# Substitutions in a nanobody directed at a DUF6894 protein

The target is a DUF6894 domain-containing protein from Methylobacteriaceae.

Target sequence: MARYFFDIHDGADLRDEVGREIGDPLALRREALRVMTALMAAEAEDSQDSTLVLTVRNETGDGVMTIRLVCQIDDR

Starting nanobody, numbered sequentially along the chain: QLQLVESGGGLVQAGGSMRLSCAASGTETIFLAGWHRQAPGKQRELVAKIGISSPRYDDSVKGRFTISRDNTKNTVYLQMNSLKVEDTAVYYCAAISLFDVDPEYWGQGTQVTVSS

In silico complex, binder last:
């Protein structure tokens, strides 16, 4: 188990000061993807274009993963 | 898990201003937050919501209300200016956390009464 911090950027930054305990590298990837897809769904509901960037930091502050999601909605 | 507590409601004259606060406690960071209101005899409606920095407003309050957040205090604000009698309602804070997007968390509500 190690603690990781999920910082989100959507044009502005949200720094995660709480973090979460994650048991292994596969669990980390799964949680990061789960969070990012859920946040994109919530953010993009009222917008045509959305970009979210997740940076995962470990306890020493090193970035260990980056996920970029882009959602483009073209309503007719 | 989040607990949301609204404050700042009360009685105000039409044309006046009021600021609502929604303090979040718990171990989770707010991602998306919003204010909803329910007037007597009406359904609850979204007033404003804010993600990290991008606010959205119902057309009936654009230009009069401002939503903001202070992440260091884990608090969301609604500044209400140029208040109208039609803004009278119970105002509810709602939020989605980074950790658990389902469920959405709700406060108990604060009454805002605008007198003419």
């Amino acid at each position: 188990m190690a603690r990781y911090f999920f910082d989100i950027h959507d044009g502005a930054d949200l720094r995660d000061e709480v973090g979460r305990e994650i048991g292994d590298p596969l669990a980390l990837r799964r949680e990061a993807l789960r969070v990012m897809t859920a946040l994109m769904a919530a953010e993009a509901e009222d917008s045509q274009d959305s970009t979210l960037v997740l940076t995962v930091r470990n306890e020493t502050g090193d970035g260990v993963m980056t996920i970029r999601l882009v959602c483009q909605i073209d309503d007719r | 898990q989040l607990q949301l507590v609204e404050s700042g409601g009360g009685l105000v004259q039409a044309g006046g201003s009021m600021r609502l606060s929604c303090a979040a406690s718990g171990t989770e960071t707010i991602f998306l937050a919003g204010w909803h209101r329910q007037a007597p005899g009406k359904q609850r409606e979204l007033v404003a919501k804010i993600g990290i920095s991008s606010p959205r407003y119902d057309d009936s309050v654009k230009g009069r209300f401002t939503i903001s957040r202070d992440n260091t205090k884990n608090t969301v604000y609604l500044q209400m200016n140029s208040l109208k009698v039609e803004d009278t309602a119970v105002y509810y804070c709602a939020a989605i956390s980074l950790f658990d997007v389902d469920p959405e968390y709700w406060g108990q509500g604060t009454q805002v009464t605008v007198s003419s």

All structures and binding changes described here are computational predictions, not experimental observations.

## 1. F31E

The substitution F31E, in CDR1, is predicted to weaken affinity for the target. The phenylalanine rests against target L39 and E43, whereas the glutamate candidate cannot be placed reliably. A negative charge is plausibly unwelcome beside a leucine and another glutamate. The binder keeps F31.

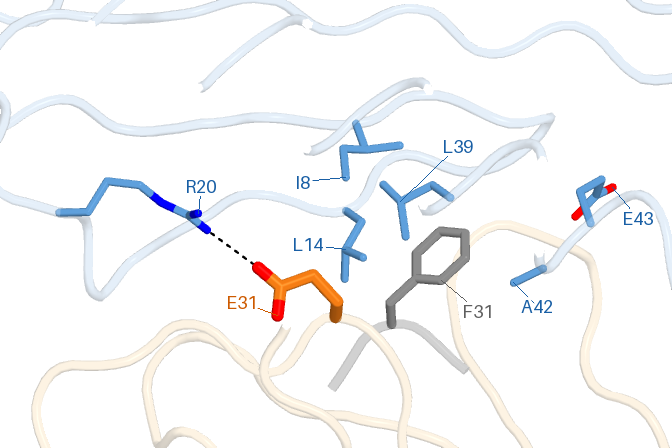
F31E, with the old side chain gray, the new one orange, and target residues including L39 and E43 blue. Only one of the repeated predictions is pictured each time, with dashes for its possible hydrogen bonds; the text follows the consensus of the predictions, so the two can differ.

## 2. F99L

The model suggests that F99L, in CDR3, leaves affinity about where it was. Phenylalanine lies against target R20, with a backbone hydrogen bond to target R34, while leucine only grazes target G19 and R20. The ring's contacts therefore seem to be worth little. The substitution is not carried forward.

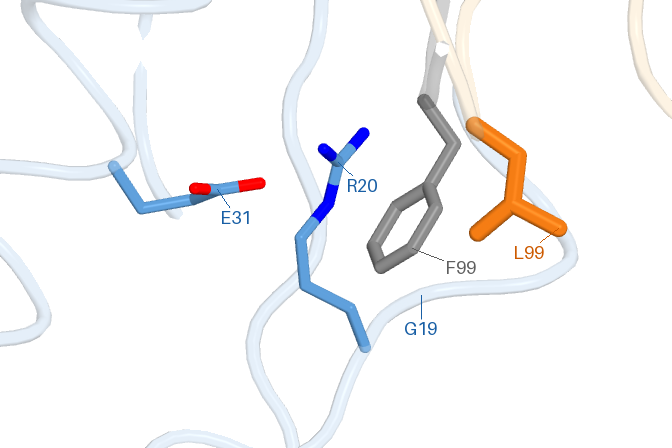
F99L beside target G19, R20 and E31.

## 3. S53I

The S53I candidate's predicted affinity stays roughly level with the best design so far. This CDR2 serine skims target D10 and A12. Isoleucine reaches target E43 and hydrogen-bonds through its backbone to target D10, but binder I52 loses touch with target D13. These small changes may cancel, and S53 stays.

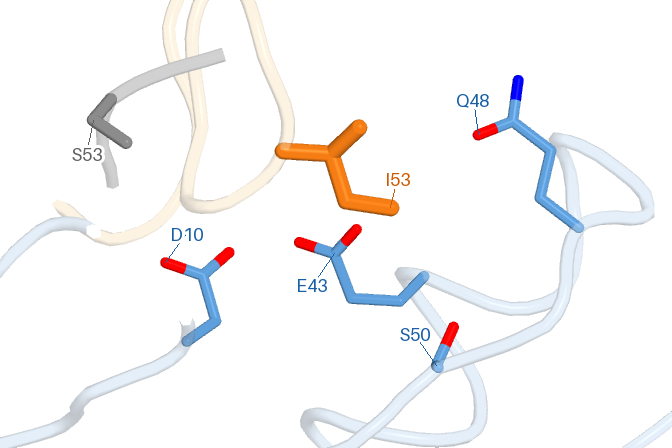
S53I near target D10 and E43, with the old binder laid onto the new pose.

## 4. L98E

For L98E, in CDR3, the prediction is a setback. Leucine sits against target I8 and L39, and no dependable binding arrangement emerges with glutamate. The likely cost is that of removing water from a carboxylate to set it against hydrocarbon. L98 is retained.

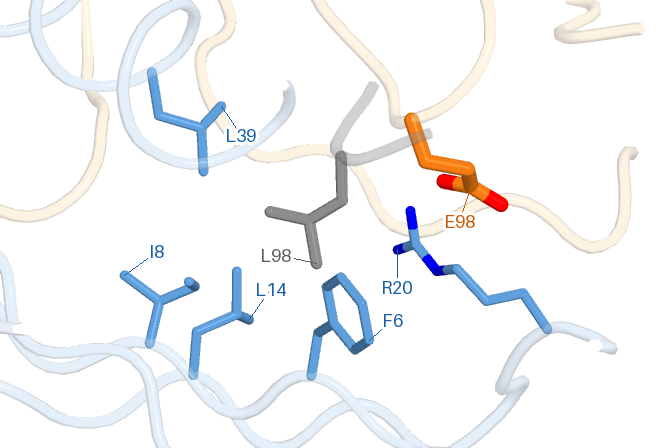
L98E near target I8, R20 and L39, with the candidate laid onto the earlier design's pose.

## 5. F99Q

F99Q, compared with the best design so far, is predicted to enhance affinity greatly. In place of the contacts with target R20 and R34, glutamine hydrogen-bonds to target D16 and leans on target V18. Binder F31 also gains contact with target I8, L14 and L52.

Since leucine made no real difference here, removing the ring is unlikely to be the whole explanation. The benefit more probably comes from the amide, which can donate a hydrogen bond to a carboxylate as neither nonpolar side chain can. F99Q is carried forward.

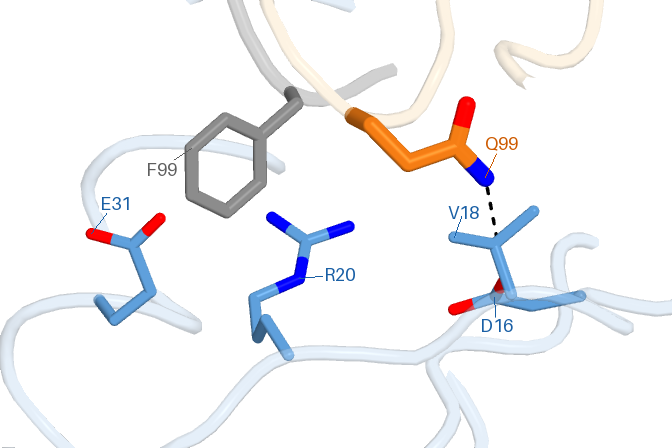
F99Q among target D16, V18, R20 and E31.

## 6. R56H and L98E

Together, R56H and L98E sharply weaken predicted affinity. In CDR2, arginine's salt bridges to target E43 and D46 give way to a histidine that touches target E45 and hydrogen-bonds to D46. At binder position 98, leucine's contacts with target I8 and D16 are exchanged for a salt bridge to target R20, and the binder shifts on the target.

The earlier L98E result casts suspicion on the glutamate, but this candidate cannot separate the two effects. The pair is set aside.

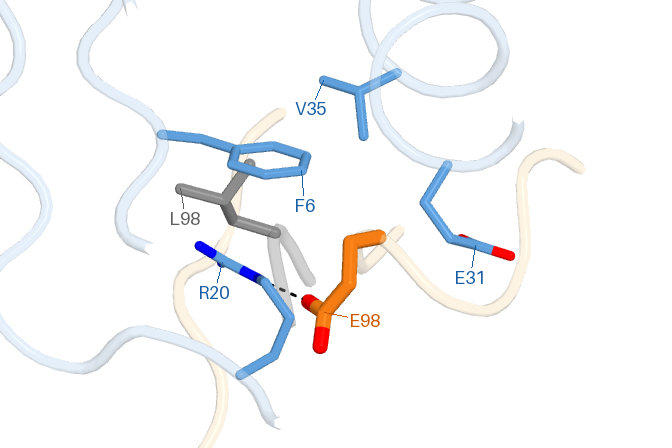
L98E near target F6, R20 and V35, with the old binder laid onto the new pose.

## 7. S54N

The model suggests that S54N, in CDR2, leaves affinity higher than before. Serine has no lasting partner, while asparagine lies against target E43 and hydrogen-bonds to it. The longer side chain apparently brings a donor within reach of the acid.

Nearby, binder F31 trades target L14 and L52 for V35, binder L32 meets target L39, and the backbone of binder I52 bonds to target E43. S54N joins F99Q.

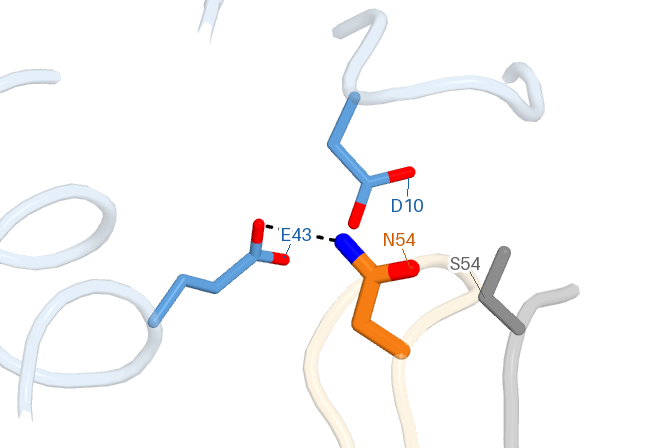
S54N beside target D10 and E43.

## 8. L98W

The L98W candidate's computed affinity sinks far below that of the best design so far. Tryptophan keeps leucine's contacts with target I8, L14 and D16, adds R15 and L39, and hydrogen-bonds to the backbone of target F6. However, the backbone bond to target R20 disappears, as do the contacts that binder F31, L32 and I52 had just gained. The bulky indole may make room for itself at the expense of the other loops. L98 remains.

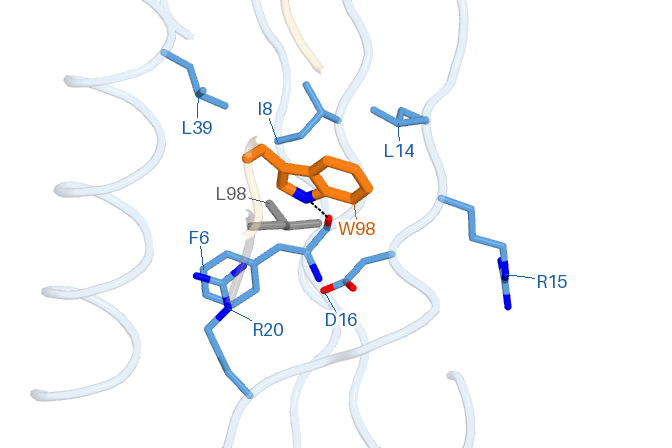
L98W among target F6, I8, L14, D16 and R20.

## 9. L32I

For L32I, in CDR1, the prediction is an improvement. Both isomers touch A38, L39 and A42 on the target helix, so the local contacts do not explain the gain. Branching closer to the backbone may seat the loop differently. Elsewhere, binder R56 takes over from binder K49 in a salt bridge to target E45, and K49 meets target A42. L32I is adopted.

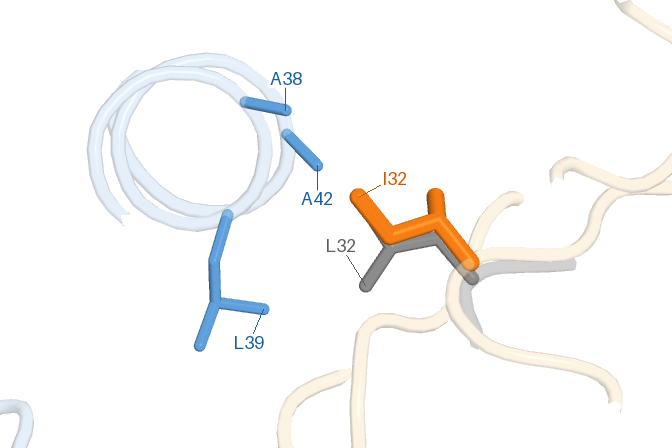
L32I beside target A38, L39 and A42.

## 10. D102I

Relative to the best design so far, D102I in CDR3 is predicted to reduce affinity greatly. Aspartate only brushes target R34, and isoleucine makes fuller contact, so the contacts alone do not account for the loss. One possibility is that a negative charge near this arginine is worth more than added nonpolar surface. D102 stays.

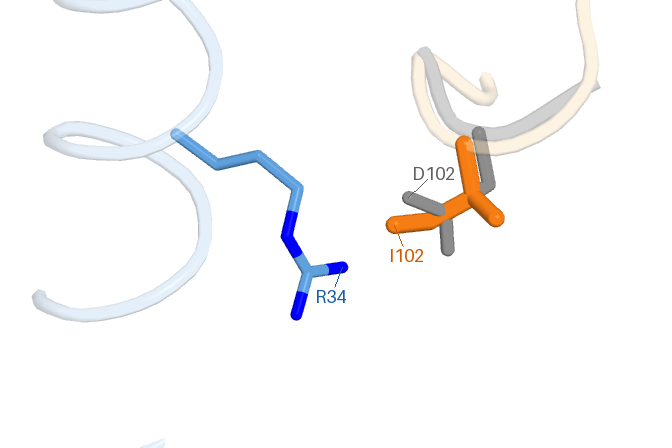
D102I beside target R34.

## 11. F31L and R56H

The pair F31L and R56H improves predicted affinity. Leucine keeps phenylalanine's contacts with target V35 and L39 but releases target I8. Histidine gives up arginine's salt bridge to target E45, lies against E45 and D46, and hydrogen-bonds to the latter. Binder K49 recovers its bridge to target E45, and the backbone of binder Q99 bonds to target R20, although some hydrogen bonding to target D10 is lost.

Neither substitution is tested alone, so the credit cannot be divided. Both are carried forward.

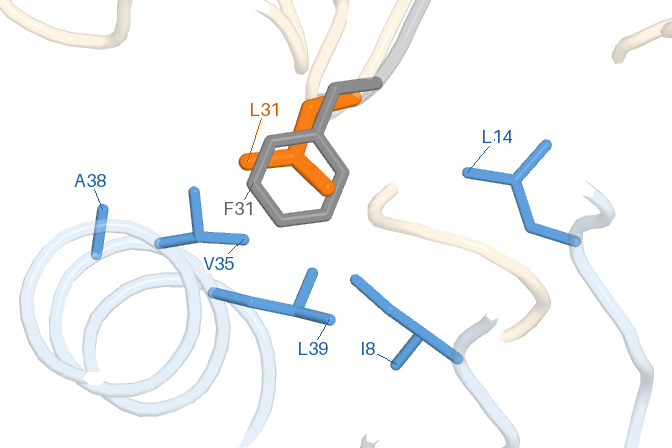
F31L among target I8, L14, V35, A38 and L39.

## 12. D100N

The model suggests that D100N, in CDR3, leaves affinity essentially unchanged. Both side chains make only glancing contact with target R20, so the charge seems to matter little here. Binder V101 loses contact with target A38 at no evident cost. The design keeps D100.

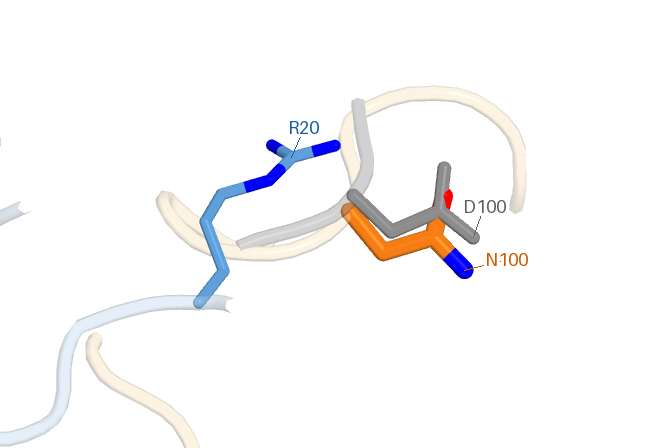
D100N beside target R20.

## 13. I52Y

The I52Y candidate's modelled affinity falls far below that of the best design so far. This CDR2 isoleucine nestles among target I8, D10, A12, L14 and L39, with a backbone bond to target E43. Tyrosine hydrogen-bonds to the target backbone at D13 and L14 but loses I8, L39 and E43. Its long, flat side chain apparently cannot fill the nonpolar site that a compact, branched one occupies. I52 is retained.

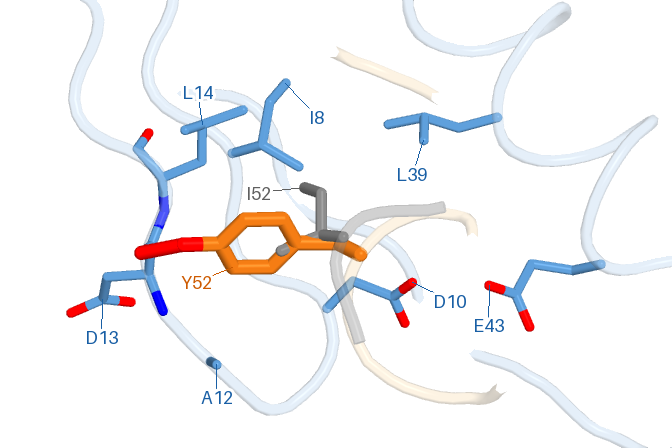
I52Y among target I8, D13, L14, L39 and E43.

## 14. D100Q

For D100Q, the prediction is a neutral change. Glutamine, like aspartate, scarcely reaches target R20, again suggesting a tolerant position. Binder V101 loses contact with target R34 and A38, and binder D102 loses its salt bridge to R34. That bridge alone is thus unlikely to explain the D102I result. D100 remains.

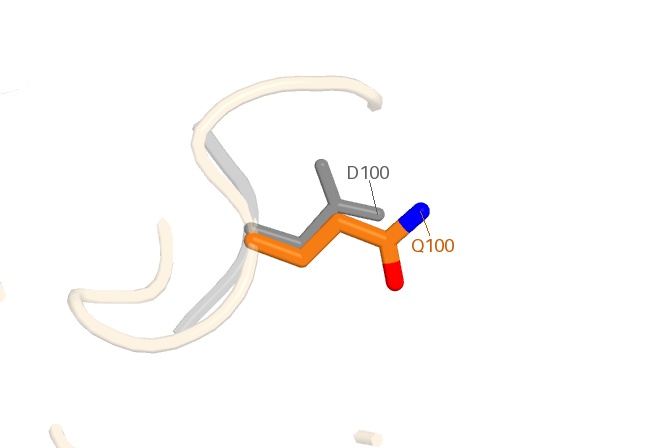
D100Q, with no target residue close enough to be drawn.

## 15. L98F

L98F, compared with the best design so far, is predicted to reduce affinity steeply. Phenylalanine preserves leucine's contacts with target D16, R20 and V35 and adds target F6, I8 and L14. Its binder neighbour Q99, however, loses its hydrogen bonds to target D16 and R20. As with tryptophan, a larger side chain seems to gain contacts by displacing more valuable ones. L98 stays.

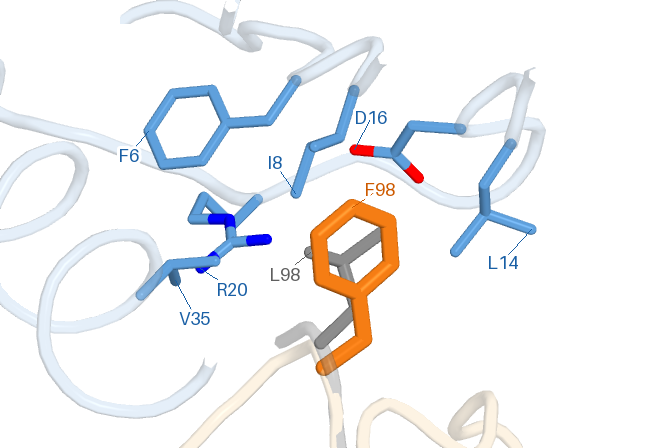
L98F among target F6, I8, D16, R20 and V35.

## 16. N54Y

N54Y is expected to leave affinity much as it is. Asparagine hydrogen-bonds to target D10 and E43, while tyrosine rests against both and bonds to the backbone of D10. The ring's added surface may offset the lost bond to E43. The binder keeps N54.

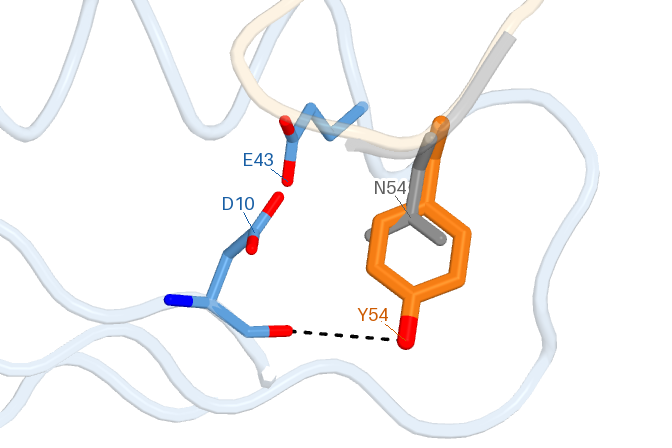
N54Y beside target D10 and E43.

## The resulting design and the target's preferences

The best design overall is candidate 11, which carries F31L, L32I, S54N, R56H and F99Q. It is predicted to bind far better than the starting nanobody, and its interface is modelled with confidence.

Final sequence: QLQLVESGGGLVQAGGSMRLSCAASGTETILIAGWHRQAPGKQRELVAKIGISNPHYDDSVKGRFTISRDNTKNTVYLQMNSLKVEDTAVYYCAAISLQDVDPEYWGQGTQVTVSS

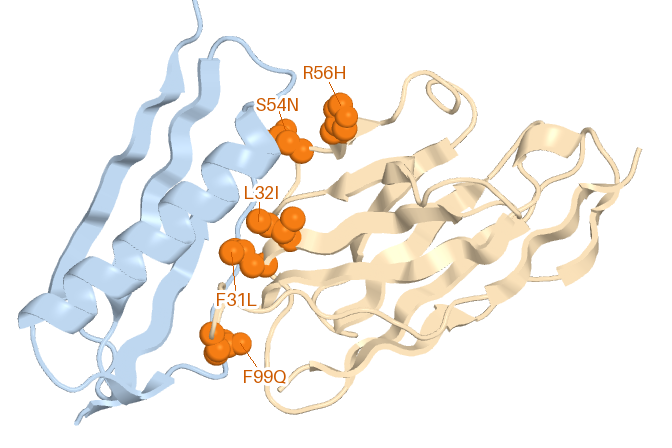
The whole final complex, with the target pale blue, the binder pale orange and the side chains that differ from the start as orange spheres.

The predictions favor a core of medium-sized aliphatic side chains. Binder L31, I32, I52 and L98, flanked by V101, cover the nonpolar surface formed by target I8, L14, V35, A38, L39 and A42.

Around that core, they favor hydrogen-bond donors facing the target's acids. Binder Q99 opposite target D16 has the strongest support, followed by binder N54 opposite target D10 and E43, where tyrosine does about as well. Binder K49 and H56 meet target E45 and D46, though their separate contributions are untested. Aspartate is much preferred to isoleucine at binder position 102, near target R34, while binder positions 53 and 100 tolerate the substitutions tried.

The changes to avoid, according to the predictions, are glutamate at binder position 31 or 98 and large aromatic rings at 52 or 98, even where those rings make new contacts.